# Fitting a nanobody to the helices and N-terminal stretch of NADH-quinone oxidoreductase subunit E

The site on NADH-quinone oxidoreductase subunit E posed a problem of mixed chemistry. Its helices set hydrophobic side chains among acidic and basic ones, next to a polar N-terminal stretch. A binder had to cover nonpolar surface without stranding charges or hydrogen-bonding groups away from water.

Target sequence: MKGKEEQFSFTSENLKKAKKFIEVYPKGKEGSAVMPLLYLVQEQCGWVPEPAMCYVADMLHIPHIRVYEVANFYTMYNLKPVGKYLIRVCRTTPCWLCSSEEILNTFKKKLGINIGETTKNNLFTLKEVECFGACVNAPVVQINNDFYENLTPEKVESIIAELSNK

Starting nanobody (VHH), 119 residues: QVQLVESGGGLVQAGGSLRLSCGASGTILDDDPMGWYRQASGKQRELVASIAFLDRTAYADSVKGRFTISRDNAKNTVYLQMNSLKPEDTAVYYCKAYISSEEDPGAYWGQGTQVTVSS

Modelled complex:
Amino acid sequence: MKGKEEQFSFTSENLKKAKKFIEVYPKGKEGSAVMPLLYLVQEQCGWVPEPAMCYVADMLHIPHIRVYEVANFYTMYNLKPVGKYLIRVCRTTPCWLCSSEEILNTFKKKLGINIGETTKNNLFTLKEVECFGACVNAPVVQINNDFYENLTPEKVESIIAELSNK
Amino acid sequence: QVQLVESGGGLVQAGGSLRLSCGASGTILDDDPMGWYRQASGKQRELVASIAFLDRTAYADSVKGRFTISRDNAKNTVYLQMNSLKPEDTAVYYCKAYISSEEDPGAYWGQGTQVTVSS
């Protein structure tokens, strides 16, 4: 047991952000920062690996099981690896009225995967979400941190081609 | 490449003291969590002491009041001062550090140092 283990640590930039989240809590109450720290992990890695849960628990001086419970309770955390591009398709009623089902089906067909799956080349992961809060310009899809609005099947195919060539 | 090297272990009589040191090659950030773990023969590894943001520390109940974790960032070193040692403290002691590197962030372990407390 020496050297590097299966591991996570924040980058220097994210360590600074993590410190700011923790500083607002008095000594002994650091456990209140679990959710923002897990979100920061996901921003860095695309998902929340178990080593990162251990890191957060060590950072906050709380039991590892406590962090594991939070990570599993809230659906916003990805608990399995995701592809380079995480595609989130909105399926709320307003988006459904604007043909988001057609957009989702176009992604499934062009990528050859179902909801919750990742392409074999690890480029794309497809998920559904209930709401982005931005359904005014539906159909709306989020890919990583970018929003794509007013989508058509033709735009979907173009987006996939563009990202595949990067 | 980051390496952690423990030192200061050895044989000591019950009631005695030892100071463990963990030196790091490479950069240790002021705010990275660092800690000492121990593993007695036939038992699982357990956290002994940790130091994290704002030099906040935590200790296993079995060592509170007897052990003190500290660090010297200028020397890239973390210490464990162990006082009033008991035979139950006999274990291999491991240093663990999280390293925030833009190139290779991660958790790192030292090789371990044996501490044996004779009755």

All structures and binding changes described here were computed, and none was observed experimentally. Residues are numbered sequentially along each chain, without an antibody numbering scheme. Every mutation was in the binder, and each variant was built on and compared with the incumbent, the best design up to that point.

## The CDR3 loop

The first variant combined I99V and E102K in CDR3. The starting design had no reliable pose, so neither old residue had known contacts. The pair came out behind in the prediction and was dropped. Trimming a hydrophobic side chain and reversing a charge left the placement uncertain, with no contacts to explain the result.

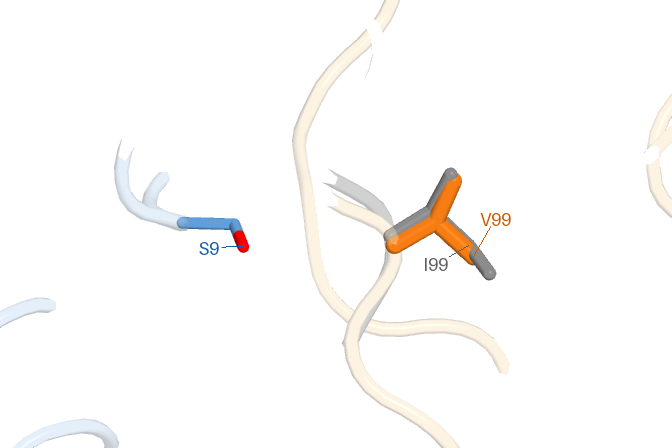
I99V beside target S9, with the old side chain in gray, the new one in orange and target residues in blue, as in all close-ups. Here and below, any dashes link polar atoms that lie close in one sampled model; the description keeps to bonds found in a majority of the models.

S101D and G106L added an acid and replaced a flexible glycine, again at positions without assignable partners. Predicted affinity decreased, and the starting design stayed. The binding mode remained unresolved, leaving the cause unknown.

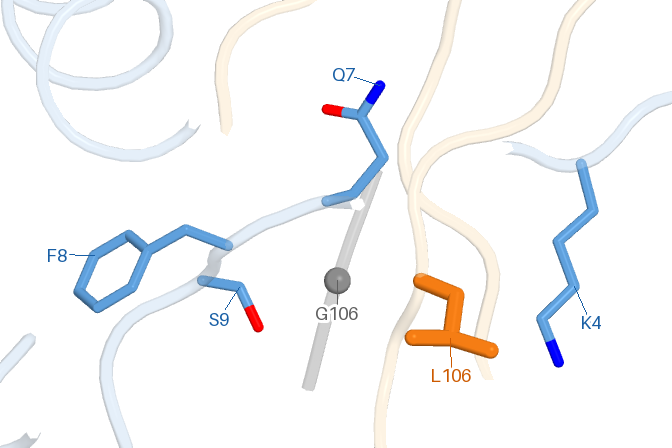
G106L with target K4, Q7, F8 and S9.

E102Y exchanged the same unplaced glutamate for an aromatic residue. This was computed to be unfavorable and was discarded. The model still could not dock the nanobody convincingly.

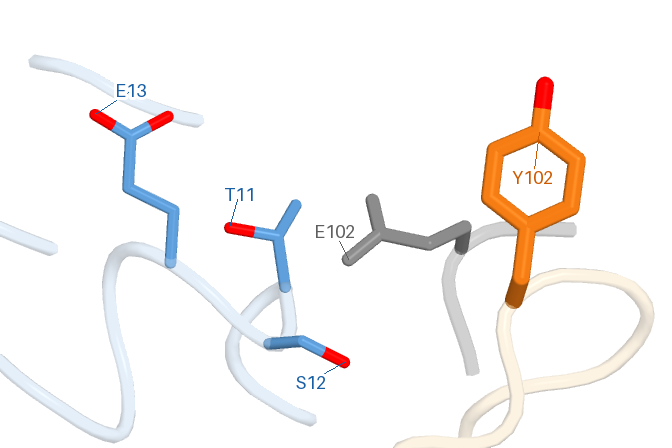
E102Y with target T11, S12 and E13.

## CDR1, CDR2 and the helical face

D32N turned a CDR1 aspartate, also without defined contacts, into its neutral amide. Predicted affinity increased greatly, and the variant became the incumbent. A pose emerged in which N32 lay against target L15 and Y55 and hydrogen-bonded to Y55. Removing a charge from the acidic run D30–D31–D32 may have made it easier to bring this loop against a partly hydrophobic surface.

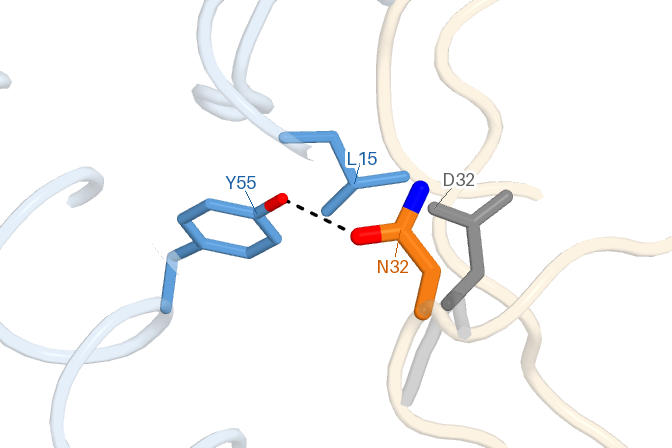
D32N with target L15 and Y55.

P33I and F53V came together. Binder P33 had rested on target D58 and M59, while F53 in CDR2 had spread over target L15, A18, K19, I22 and M59. The variant came out ahead in the prediction, and both mutations were kept.

I33 added target Y55 to proline's contacts, and V53 retained just I22 and M59. Binder L54 settled onto target K19 and I22, and binder S50 onto target H61, although N32 lost its Y55 hydrogen bond and its packing on L15. The smaller residue at 53 perhaps let its neighbors seat better, but the two mutations could not be credited separately.

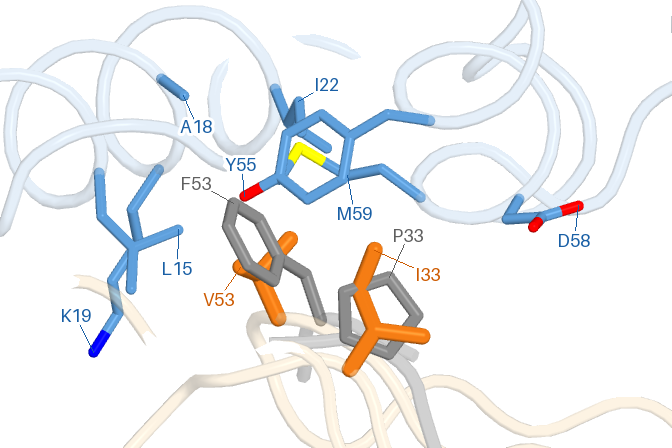
F53V and P33I with target L15, A18, K19, I22, Y55, D58 and M59.

The next variant carried L54R and Y98W. Binder L54 had covered target K19, I22 and E23, and Y98 in CDR3 had packed against target Q7 and Y55 while hydrogen-bonding to D58. The pair was predicted to diminish binding severely and was rejected.

R54 kept I22, formed a salt bridge with target E30 and bonded to the backbone of target Y25, a bond that binder R56 lost. W98 kept Y55 and hydrogen-bonded to Q7, but no longer to D58. Binder S50 also let go of target H61. The new polar contacts apparently did not repay the disruption, though either mutation could have been responsible.

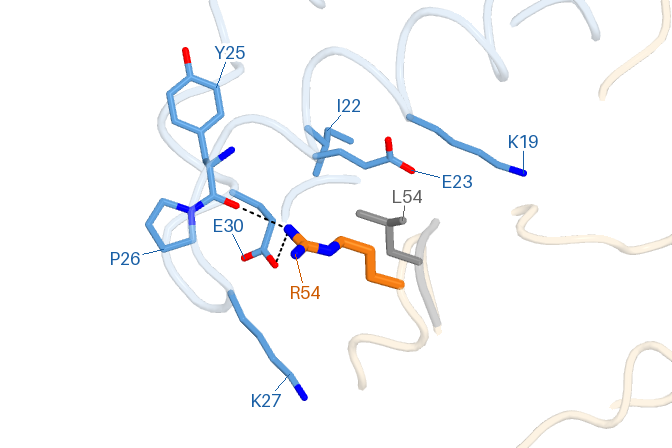
L54R with target K19, I22, E23, Y25, P26, K27 and E30.

A58G removed the methyl group of a CDR2 alanine that had packed against target H61. Predicted affinity fell, so alanine stayed. Glycine only grazed the histidine, and binder S50 lost its packing there too. The methyl probably supplied useful cover for the ring, and glycine may also have loosened the backbone.

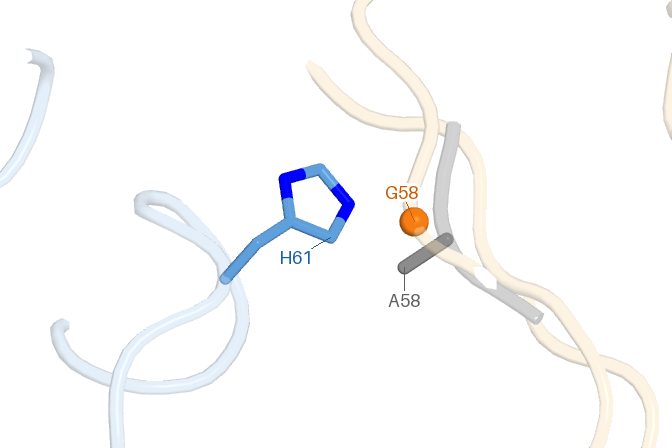
A58G with target H61.

N32D and V53I restored the original aspartate and enlarged the valine. By then binder N32 only brushed target L15, while V53 sat on target I22 and M59. The prediction was essentially unchanged, and the incumbent stood.

D32 remained marginal to the interface. I53 touched target A18, K19 and I22 but left M59, and binder L29 picked up target S12 and L15. Neutrality at 32 may have mattered less once I33 was present, or the isoleucine at 53 may have offset the returning charge.

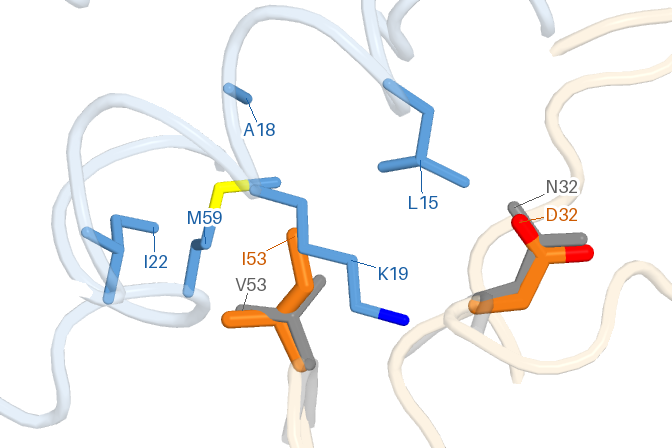
V53I and N32D with target L15, A18, K19, I22 and M59.

## Where the first helix meets the N-terminal stretch

I33L and S100T were both conservative. Binder I33 had contacted target Y55, D58 and M59, and S100 had hydrogen-bonded to the backbone of target F10 while touching T11. The variant came out level in the prediction and was not adopted. L33 preserved isoleucine's partners, suggesting that either aliphatic shape fitted. T100 gave up the F10 bond and lay against target T11, S12 and L15.

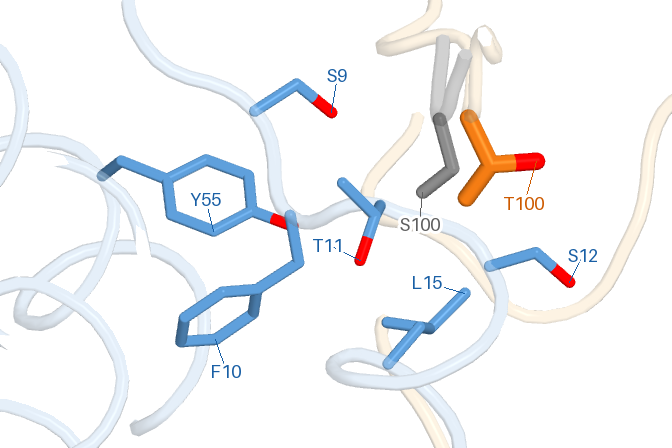
S100T with target S9, F10, T11, S12, L15 and Y55.

D31W and N32I made CDR1 more hydrophobic. Binder D31 had packed on target L15 and K19 and formed a salt bridge with K19, whereas N32 had scarcely reached L15. This was computed to be strongly unfavorable and was discarded. The model no longer found a dependable pose. Losing the salt bridge and adding bulk were plausible causes, but neither was isolated.

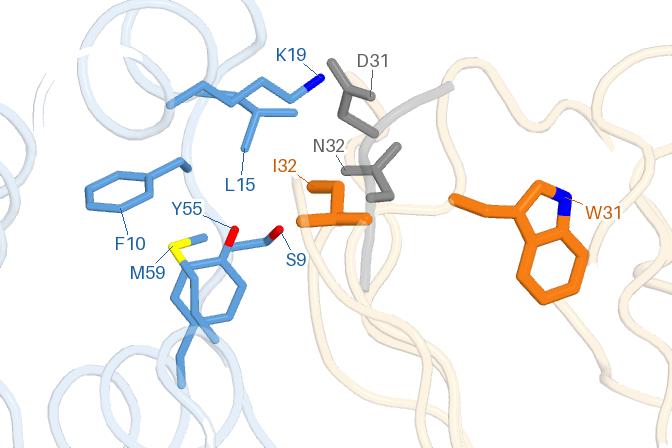
N32I and D31W with target S9, F10, L15, K19, Y55 and M59.

S100K was paired with E102Y. Binder S100 had held its F10 backbone bond and T11 contact, and E102 had touched target T11 close to the like charge of target E13. The variant fell behind in the prediction and was set aside.

K100 merely skimmed target S9, F10 and S12, Y102 found no stable partner, and binder Y98 and A107 lost their packing on target Q7. Any relief of repulsion seemed to be outweighed by a looser CDR3. E102Y had also been unfavorable alone in the starting design, so the lysine was not necessarily the cause.

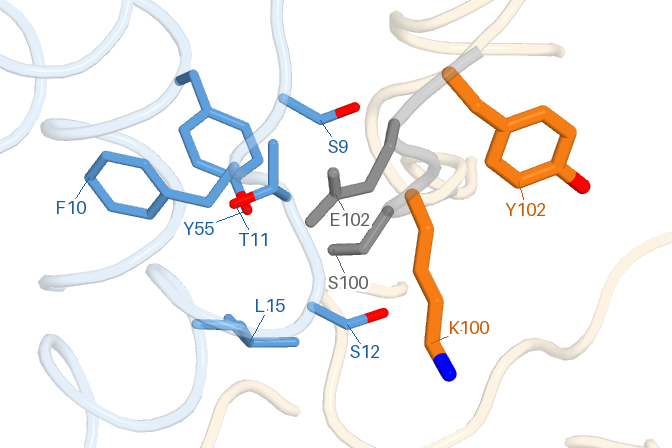
S100K and E102Y with target S9, F10, T11, S12, L15 and Y55.

## CDR3 along the N-terminal stretch

K96R and Y108W altered both ends of CDR3. Binder K96 had hardly touched target E5, and Y108 had rested on target K4. Together they were predicted to boost binding, and both entered the incumbent.

R96 formed salt bridges with target E5 and D58, W108 covered target G3 as well as K4, and binder A107 gained packing on E5. Arginine's broad guanidinium group could plausibly link the two acids, while the larger indole offered more surface to the extended chain. Their individual contributions remained unknown.

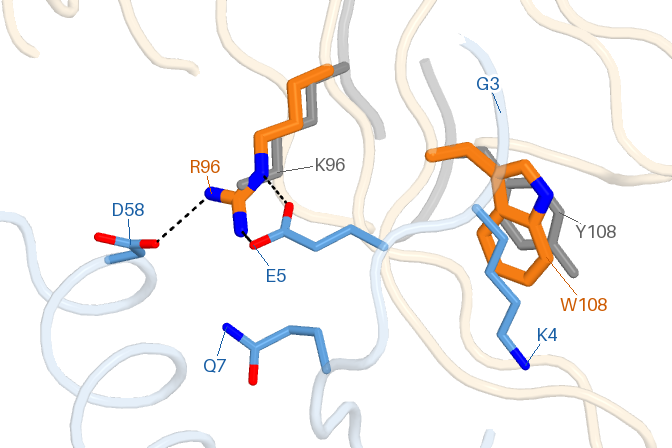
Y108W and K96R with target G3, K4, E5, Q7 and D58.

S100Y placed a ring where serine had bonded to the target F10 backbone, touched T11 and made a main-chain hydrogen bond to S12. Predicted affinity held about steady, and serine was retained. Y100 packed along target S9, F10 and T11 without those bonds. Binder G106 gained a backbone bond with target Q7, while R96 lost its bridge to target D58. The gains and losses appeared to cancel.

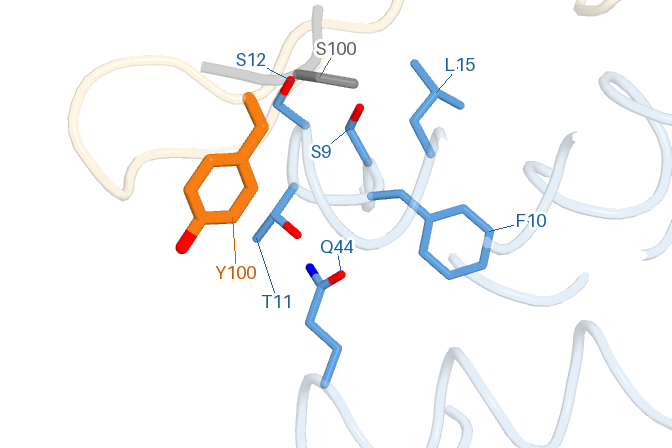
S100Y with target S9, F10, T11, S12, L15 and Q44.

I99Y and S100Q changed adjacent residues. Binder I99 had bonded through its backbone to target S9, and S100 had engaged target F10, T11 and S12. Predicted affinity decreased, and neither was kept. Y99 preserved the S9 bond, but Q100 touched only target L15. Since tyrosine at 100 had shed serine's bonds without penalty, their loss alone was an incomplete explanation. Leaving F10 and T11 altogether, or the added bulk at 99, may have mattered.

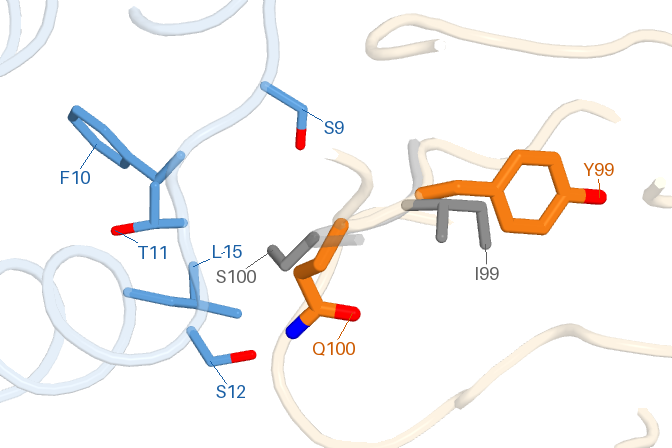
S100Q and I99Y with target S9, F10, T11, S12 and L15.

Y98H shortened the aromatic residue that had packed on target Q7, Y55 and D58 and hydrogen-bonded to D58. The mutation was computed to be neutral, so tyrosine stayed. H98 retained Q7 and Y55 and bonded to target S9 and the F8 backbone, seemingly making up for the lost D58 contacts.

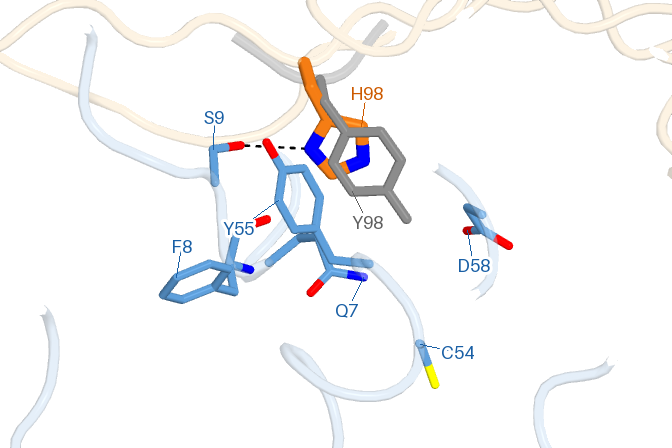
Y98H with target Q7, F8, S9, C54, Y55 and D58.

## The CDR2 tip and target K4

V53W put the largest side chain where valine had met target I22 and M59. The variant came out far behind in the prediction and was rejected. W53 lay on target K19 and I22, binder A52 lost target M59, and S50 lost both its packing and its hydrogen bond with target H61. The indole probably pushed CDR2 out of position, consistent with the earlier gain in the variant that removed phenylalanine here.

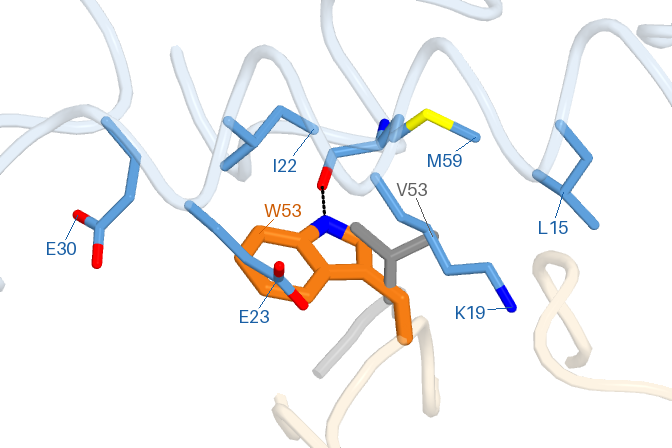
V53W with target L15, K19, I22, E23, E30 and M59.

D104N neutralized a CDR3 aspartate that had packed against target K4 and formed a salt bridge with it. Predicted binding barely moved, and the incumbent remained. N104 kept the packing and made a hydrogen bond to K4, suggesting that a polar partner was enough for this lysine.

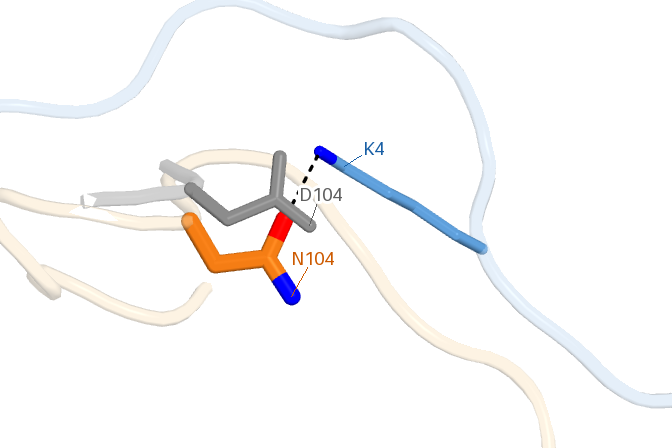
D104N with target K4.

L54V shortened the leucine spanning target K19, I22 and E23. The prediction showed no appreciable change, and leucine was retained. V54 touched only E23, while binder N32 gained hydrogen bonds to target S9 and Y55. Either such adjustments compensated or leucine's wider coverage contributed little.

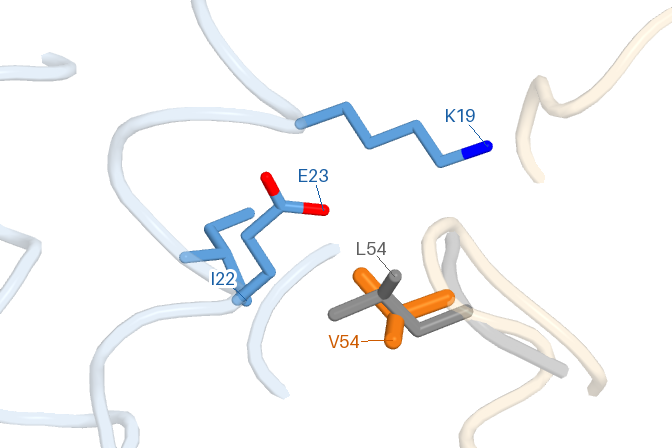
L54V with target K19, I22 and E23.

## What the predictions favored at this site

The best design carried D32N, P33I, F53V, K96R and Y108W. It came out far ahead of the start in the prediction, with a moderately confident interface.

Final sequence: QVQLVESGGGLVQAGGSLRLSCGASGTILDDNIMGWYRQASGKQRELVASIAVLDRTAYADSVKGRFTISRDNAKNTVYLQMNSLKPEDTAVYYCRAYISSEEDPGAWWGQGTQVTVSS

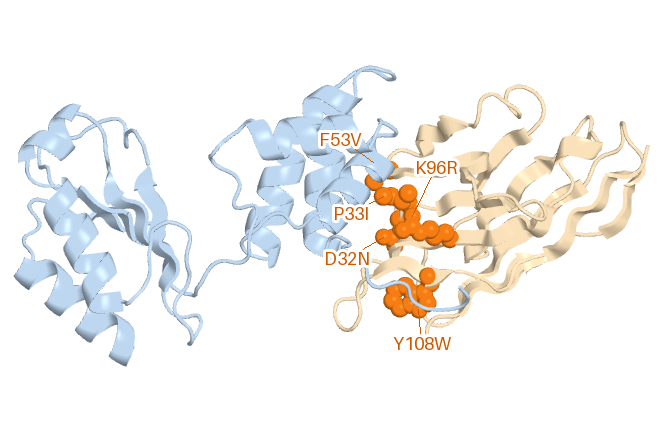
The final complex, with the target in pale blue, the binder in pale orange and side chains that differ from the start as orange spheres.

On the helical face, the predictions favored moderately sized aliphatic residues: isoleucine or leucine at binder 33 over target Y55 and M59, valine or isoleucine at 53 against target I22, and leucine or valine at 54. Binder S50 and A58 held target H61. Around this patch, binder D31 paired with target K19 and R56 with target E30. Asparagine at 32 accompanied the first defined pose, although aspartate was later tolerated alongside V53I.

Along the N-terminal stretch, the favored design had R96 between target E5 and D58, together with W108 over target G3 and K4. Tyrosine or histidine served at binder 98, and aspartate or asparagine at 104. Main-chain hydrogen bonds from binder I99, S100, P105, A107 and W109 tracked the target chain, and position 100 also accepted threonine or tyrosine.

The predictions argued against tryptophan at binder 53, glycine at 58 and, in both backgrounds tried, tyrosine at 102. The most damaging pairs were D31W with N32I and L54R with Y98W. Overall, they favored compact hydrophobic packing on the helices, complementary charges around it and a CDR3 lying closely along the target's N-terminal backbone.